Nanobody design against phage PVL protein

Target sequence: MVKIKQKKKMTLPELIQWGWKNRITEKAFYSNLDGGSVYFDKLQNVSIEHETAIDETFTIEVEEEITEDTIFPLLLKIYETRDNATEASIYRSTSIHISETSTRTIAYYLINNDGTLILIWENGKLVD

Starting nanobody: EVQLVESGGGLVQAGGSLRLSCVASGITSNLNVMAWYRQPPGNERDWVATIVGDTPFYADSVKGRFTVSRDNAKNTLYLQMNSLEPEDTATYYCWDILNDIWGQGTLVTVSS

Folding the sequences together gives this model.
């Protein structure tokens, strides 16, 4: 099983739905606009402190299971050409399976919008 | 609207150094995912370097000689080129990968 940690931006309804679905308890989440908070108690009851605007968001760190078929917005592929030169290619809205046409791939990285990299594939397989 | 303008190209002797600049205008927060490419005269465009966040990647032909860096306060991407060789002669382009925007290029000519 291969999992990665990613930050996701959620509106209030999305956060509540996600929290109940994932059985979140005894945990608070804070608005990106500083001030609003959402708390899930031991019984998964939700309380909201301070006013939350309709378009206000929360950034949540989630673990997601991935496969070679998972679609990512932006992938960085590092590979060797037939001349043994190292090259990089960027692929949009695709998976490793779709992007992997042959051969001499060294690694794939997931690229986040904030510029962070997550190594997700190396040595012919998804990383642990 | 994001625009990229490269500068710093010119004529330099083999073994010399040159620093290229790529200035972004139109204010973007995503100079975090950028690349340099080059096009030698009469040839196809070749990858030079990519930087994602603070992590750079280099083509083997430039590794150890070129350094990519970024100054976010100035919205500027740099390519420091050392130990230049005649084979480095090319028009150099920067690429804002997230916005899919290319600059117009700056010519580097390395004489022997």
């Amino acid at each position: 099983m291969v999992k990665i940690k990613q930050k996701k931006k959620m509106t209030l309804p999305e956060l509540i739905q996600w929290g109940w679905k994932n059985r979140i308890t005894e945990k608070a989440f804070y608005s990106n606009l500083d001030g609003g908070s959402v708390y899930f108690d031991k019984l998964q009851n939700v309380s909201i402190e301070h006013e939350t605007a309709i378009d206000e968001t929360f950034t949540i760190e989630v673990e997601e299971e991935i496969t070679e078929d998972t679609i990512f917005p932006l992938l960085l592929k590092i590979y060797e050409t037939r001349d043994n030169a190292t090259e990089a290619s960027i692929y949009r809205s695709t998976s490793i399976h779709i992007s992997e046409t042959s051969t001499r791939t060294i690694a794939y990285y997931l690229i986040n919008n904030d510029g962070t990299l997550i190594l997700i594939w190396e040595n012919g397989k998804l990383v642990d | 609207e994001v625009q990229l303008v490269e500068s710093g190209g010119g004529l330099v002797q083999a073994g010399g150094s040159l620093r290229l600049s790529c200035v972004a205008s139109g204010i973007t927060s995503n100079l975090n995912v950028m690349a340099w490419y080059r096009q030698p005269p009469g040839n196809e465009r070749d990858w030079v370097a990519t930087i994602v966040g603070d992590t750079p990647f280099y083509a083997d032909s430039v590794k150890g000689r070129f350094t990519v860096s970024r100054d976010n306060a100035k919205n500027t991407l740099y390519l420091q080129m050392n130990s230049l060789e005649p084979e480095d002669t090319a028009t150099y382009y920067c690429w804002d990968i997230l916005n899919d925007i290319w600059g117009q290029g700056t010519l580097v000519t390395v004489s022997s």

The site on phage PVL protein is mostly strand surface, with hydrophobic L74, L76, I78, I90, I111 and L117, a stretch from N84 to A88, and R92. A loop bearing N113 and D114 leads into G115. Both chains are numbered sequentially, so nanobody positions follow no antibody scheme.

The starting nanobody sets CDR1 against target I111, D114 and G115, CDR2 across the patch around target L117, and CDR3 against target L74, I90 and R92. Its framework residues W47 and D60 meet the target near T86. All structures and outcomes here come from computational prediction, and none has been measured in the lab. Substitutions are always in the nanobody, and each variant is built on and compared with the reference, the best design so far.

1. V52I+L98E. V52 in CDR2 rests on target I111, G115 and L117, and L98 in CDR3 on target L74. The variant ranks worse, and its placement on the target is uncertain. Added bulk at 52 and a new charge at 98 arrive together, so neither can be singled out.

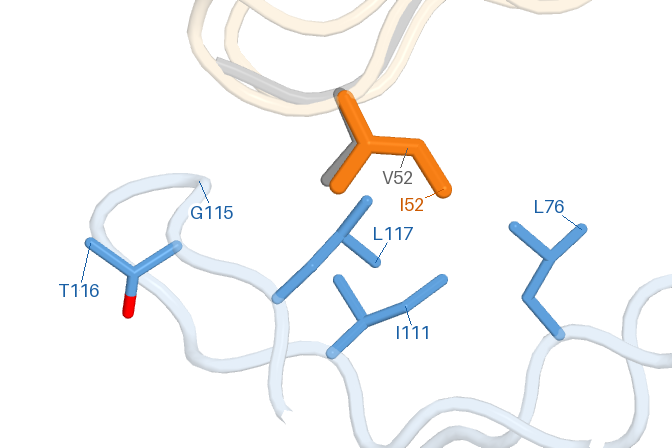
V52I overlaid on the reference pose near target L76, I111, G115 and L117, with the old side chain gray, the new one orange and target residues blue. Each close-up shows one of several predicted models, with close polar atoms joined by dashes; the discussion ignores those that don't recur across predictions.

2. N30D+G53V+I97P. N30 grazes target N113, G53 makes a backbone hydrogen bond with target G115, and I97 contacts target I90 while its backbone bonds to target R92. The predicted effect is negative, with no reliable pose. Proline lacks an amide hydrogen and valine restricts the backbone more than glycine, so either could disturb those bonds.

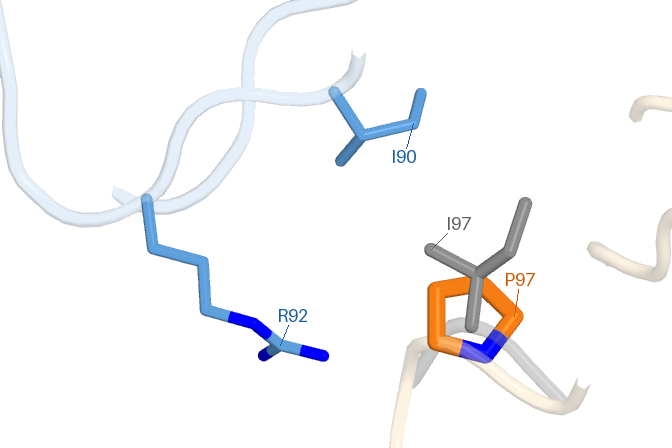
I97P overlaid on the reference pose beside target I90 and R92.

3. T50A+F57W. In CDR2, T50 has no stable contact, while F57 lies against target L76, I78, Y109 and L117. This pair scores below the reference and cannot be placed with confidence. Tryptophan may be too large for the space phenylalanine fills.

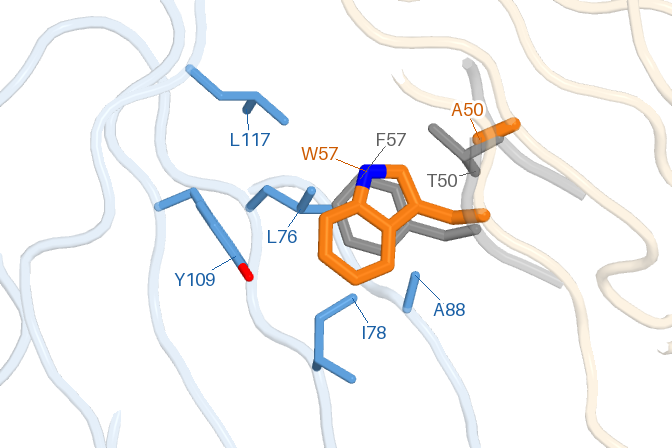
F57W+T50A overlaid on the reference pose near target L76, I78, Y109 and L117.

4. G53N+A59H. G53 bonds to the backbone of target G115, and A59 only brushes target T86. The variant is expected to be a weaker binder, and its pose is unresolved. Both substitutions enlarge small residues close to the target, which may crowd this arrangement.

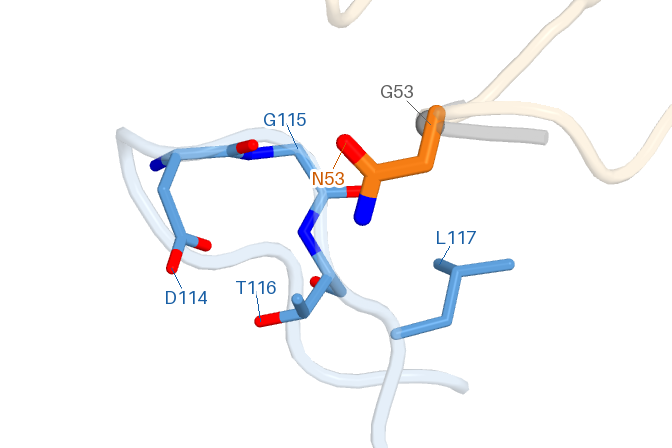
G53N overlaid on the reference pose beside target D114 to L117.

5. T50S+F57W. T50 is again free of lasting contacts, and F57 covers the hydrophobic patch around target L76 and L117. The result ranks worse, without a dependable pose. Tryptophan is the shared suspect with variant 3, although both variants also remove the threonine.

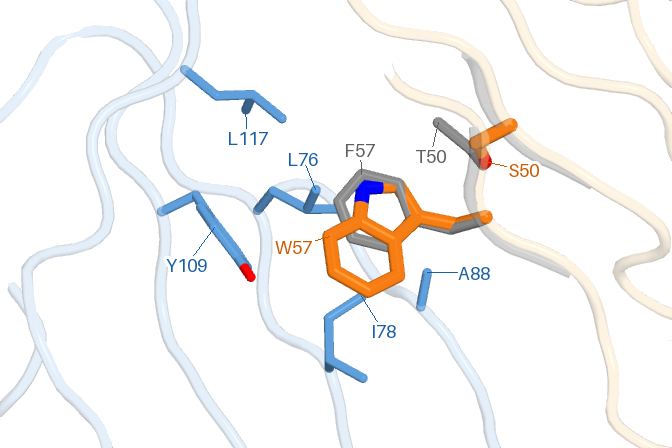
F57W+T50S overlaid on the reference pose near target L76, I78, Y109 and L117.

6. N32L+T55N+L98E. N32 in CDR1 touches target D114 and G115 and hydrogen-bonds to the D114 backbone. T55 contacts target L117, and L98 target L74. The variant scores far above the reference and replaces it. L32 stays against D114 without the hydrogen bond, while N55 and E98 keep their predecessors' partners. Nanobody F57 gains target A88 and D60 gains target A85, while V33 loses target I111. These modest shifts do not explain so large a gain. Glutamate may suit the nearby positive charge of target R92, but L98E is also in variant 1, so it is no guarantee of improvement.

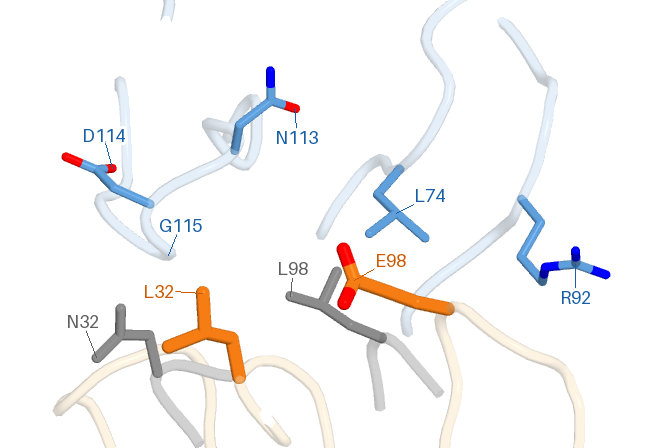
N32L+L98E with target L74, R92, N113, D114 and G115.

7. S29T+V52I. S29 in CDR1 makes no lasting contact, and V52 sits on target I111 and L117. The predicted effect is negative. T29 also stays clear of the target, while I52 adds target L76, I90 and G115 to its neighbours. The wider hydrophobic contact does not account for the decline.

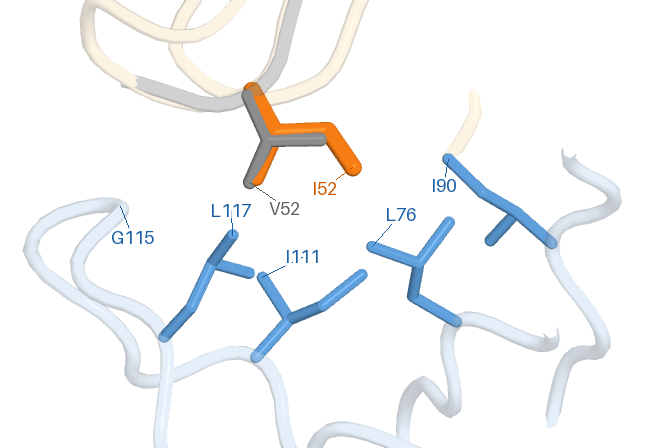
V52I among target L76, I90, I111, G115 and L117.

8. N30L+F57I. N30 lightly touches target N113, and F57 spans target L76, I78, A88 and L117. This variant ranks far worse and has no trustworthy pose. Isoleucine is hydrophobic too, but probably cannot cover that patch as a flat ring does.

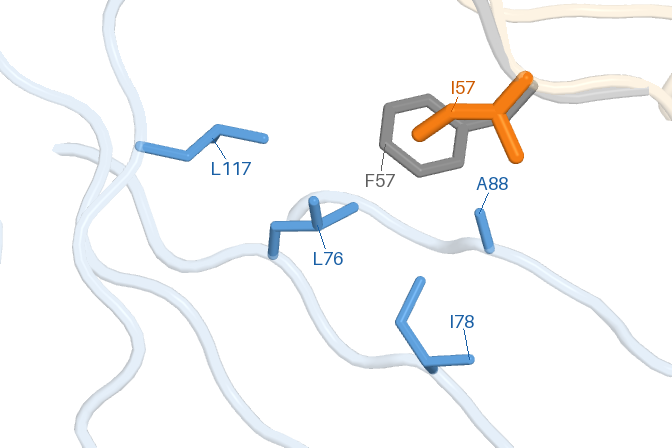
F57I overlaid on the reference pose near target L76, I78, A88 and L117.

9. N30L+G53H+F57I+I97F. The previous pair is joined by substitutions at G53, now only brushing target G115, and I97, which contacts target I90 and R92 and bonds to R92 through its backbone. The variant scores level with the reference, which is retained. The pose is different: H53 hydrogen-bonds to target E87, I57 meets target I111, F97 lies on target Y109 and L117, and L30 has no regular partner. The recovery from variant 8 seems to reflect another way of docking, so it does not show that isoleucine can do the job of F57.

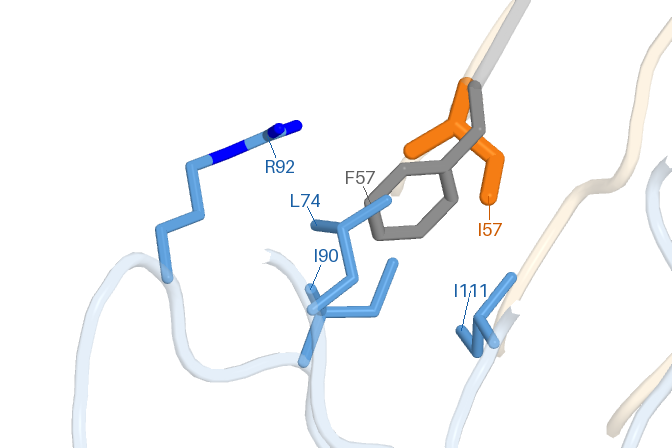
F57I with target L74, I90, R92 and I111, the old nanobody overlaid on the new pose.

10. M34A+I97V. M34 in CDR1 has no stable target contact, and I97 lies against target I90 and R92. The variant ranks better and becomes the reference. V97 keeps both contacts and the backbone bond to R92, and A34 stays off the target. Nanobody V33 regains target I111, and T50 now reaches target I90. The smaller side chains may let the surfaces settle closer, though their contributions cannot be separated.

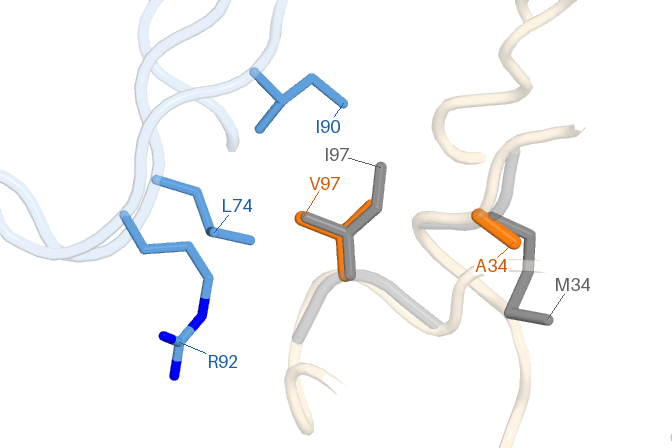
I97V+M34A near target L74, I90 and R92.

11. L32N+N55T+V97I. These restore the starting residues where L32 contacts target D114 and G115, N55 target L117, and V97 target I90 and R92. The predicted effect is strongly negative, and the pose becomes uncertain. Since variant 6 does well with I97, losing L32 or N55 is the likelier cause. Keeping E98 is not enough here.

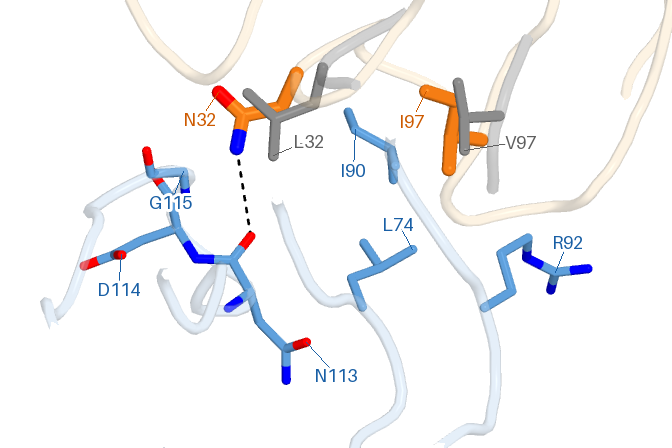
V97I+L32N with target L74, I90, R92 and N113 to G115.

12. T28N+L31F+V52I+P56L. T28 and L31 in CDR1 and P56 in CDR2 lack persistent contacts, while V52 touches target I111, G115 and L117. The variant is expected to be a stronger binder and is carried forward as the reference. I52 extends to target L76 and I90, the other new residues stay off the target, and V97 stops packing against target R92 but keeps its backbone bond. I52 makes the same contacts in variant 7, which ranks worse than its reference, so its value may depend on the surrounding residues, or the gain may come from changes in loop shape.

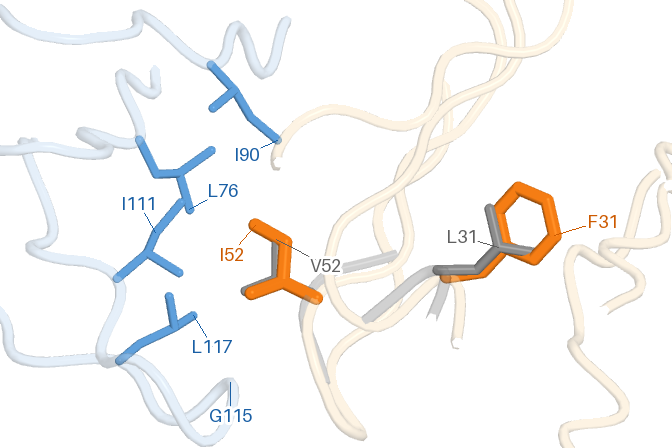
V52I+L31F near target L76, I90, I111, G115 and L117.

13. I52Y+E98R. I52 sits among target L76, I90, I111, G115 and L117, and the backbone of E98 hydrogen-bonds to target R92. The variant scores far below the reference, with no convincing placement. Tyrosine may overfill the hydrophobic site, and arginine could be repelled by R92.

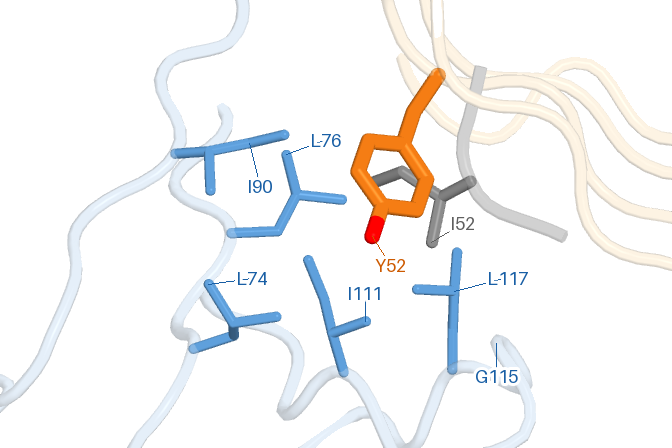
I52Y among target L74, L76, I90, I111, G115 and L117.

14. L32Y+I52T+F57Y+D100S. L32 contacts target D114 and G115, I52 and F57 cover the hydrophobic patch, and D100 in CDR3 forms a salt bridge with target R92. This set ranks far worse. The nanobody docks differently, with Y32 on target A88, T52 on target I111, Y57 on target D114 and G115, and S100 without a partner. More polar side chains on the patch and removal of the charge pair plausibly undermine the earlier pose.

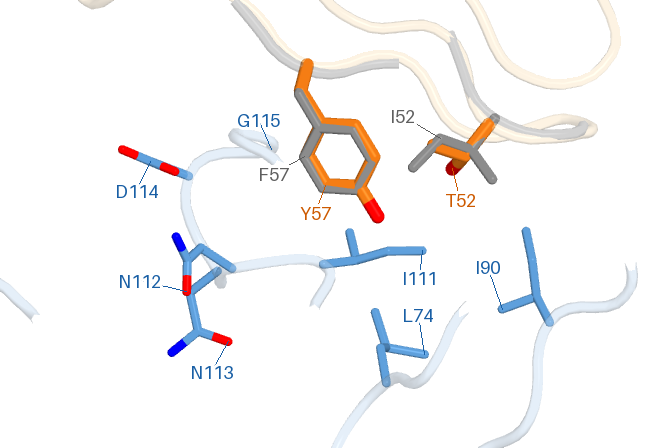
F57Y+I52T with target L74, I90 and I111 to G115, the old nanobody overlaid on the new pose.

15. L32A+G53P+D100V. L32 lies against target D114 and G115, G53 grazes G115, and D100 pairs with target R92. A much weaker binder is predicted, and no pose is well supported. Alanine offers less surface, proline constrains CDR2 and valine cannot form the salt bridge, any of which could matter.

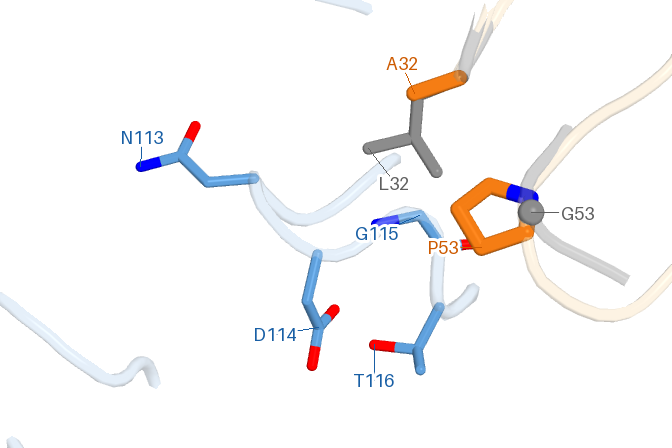
L32A+G53P overlaid on the reference pose beside target N113 to T116.

16. N28T+L32N+V97I+E98P. N28 is off the interface, L32 meets target D114 and G115, V97 touches target I90, and the backbones of V97 and E98 bond to target R92. The predicted effect is strongly negative, leaving the docking undetermined. Proline may distort this part of CDR3, but L32N and V97I also occur in variant 11, which drops steeply without it.

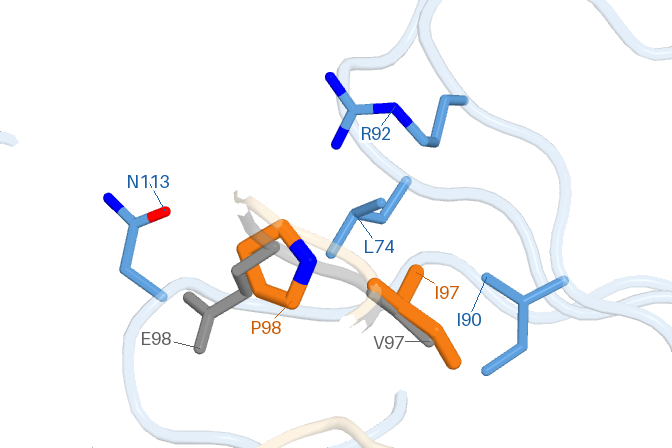
V97I+E98P overlaid on the reference pose near target L74, I90, R92 and N113.

17. L32I+N55K+V97I+D100N. L32 rests on target D114 and G115, N55 on target L117 and V97 on target I90, while D100 pairs with target R92. The variant scores far below the reference and cannot be docked reliably. Asparagine gives up the salt bridge, lysine brings a charge near a hydrophobic residue, and isoleucine branches closer to the backbone than leucine. Their effects are not separable.

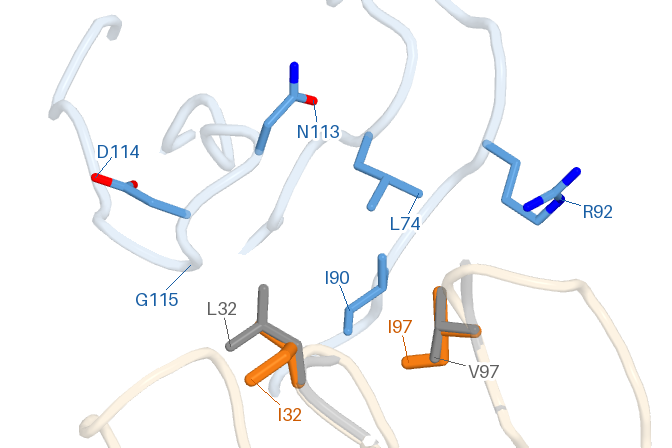
V97I+L32I overlaid on the reference pose near target L74, I90, R92 and N113 to G115.

18. L32Q+V97I+N99Q. L32 contacts target D114 and G115, V97 touches target I90 and bonds to target R92, and N99 only skims R92. The variant ranks far worse, again with an uncertain pose. Every replacement of L32 accompanies a steep drop, which suggests that leucine matters, although none is tested alone and most also carry V97I.

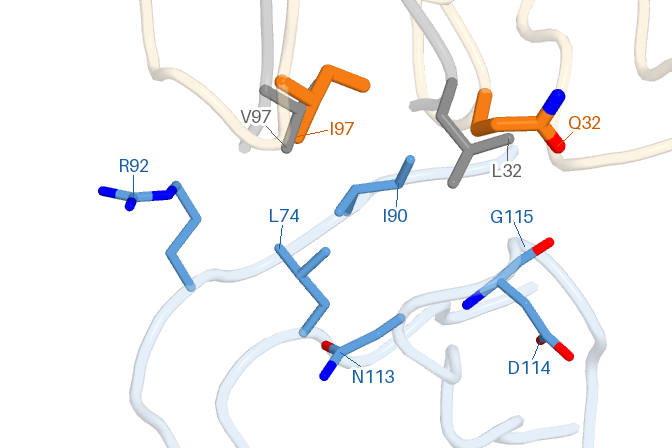
V97I+L32Q with target L74, I90, R92 and N113 to G115.

The best design is variant 12, carrying T28N+L31F+N32L+M34A+V52I+T55N+P56L+I97V+L98E. It ranks far better than the start, and its interface is predicted with confidence.

Final nanobody: EVQLVESGGGLVQAGGSLRLSCVASGINSNFLVAAWYRQPPGNERDWVATIIGDNLFYADSVKGRFTVSRDNAKNTLYLQMNSLEPEDTATYYCWDVENDIWGQGTLVTVSS

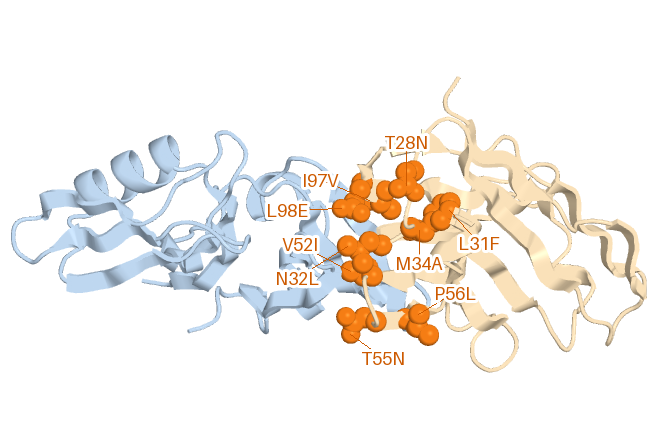
The final complex, with the target pale blue, the nanobody pale orange and side chains that differ from the start as orange spheres.

The predictions favor hydrophobic cover of the target's strands. Nanobody F57 lies over target L76, I78, A88 and L117, and a branched aliphatic residue at 52, isoleucine in the best design, sits against target I111 and its neighbours. V33 meets target L74 and I111, T50 and V97 meet target I90, and N55 meets target L117. Around this core, the favored arrangement has leucine at 32 against target D114 and G115, backbone hydrogen bonds from 97 and 98 to target R92, and acidic residues at 98 and 100, with D100 forming the salt bridge. Framework W47 and D60 hold the edge at target A85 to A88.

For this pose, the predictions argue against replacing L32 or F57, putting tyrosine or threonine at 52, giving up glycine at 53, placing proline at 97 or 98, reversing the charge at 98 and removing it at 100. Every variant combines substitutions, so these preferences are inferences about individual positions.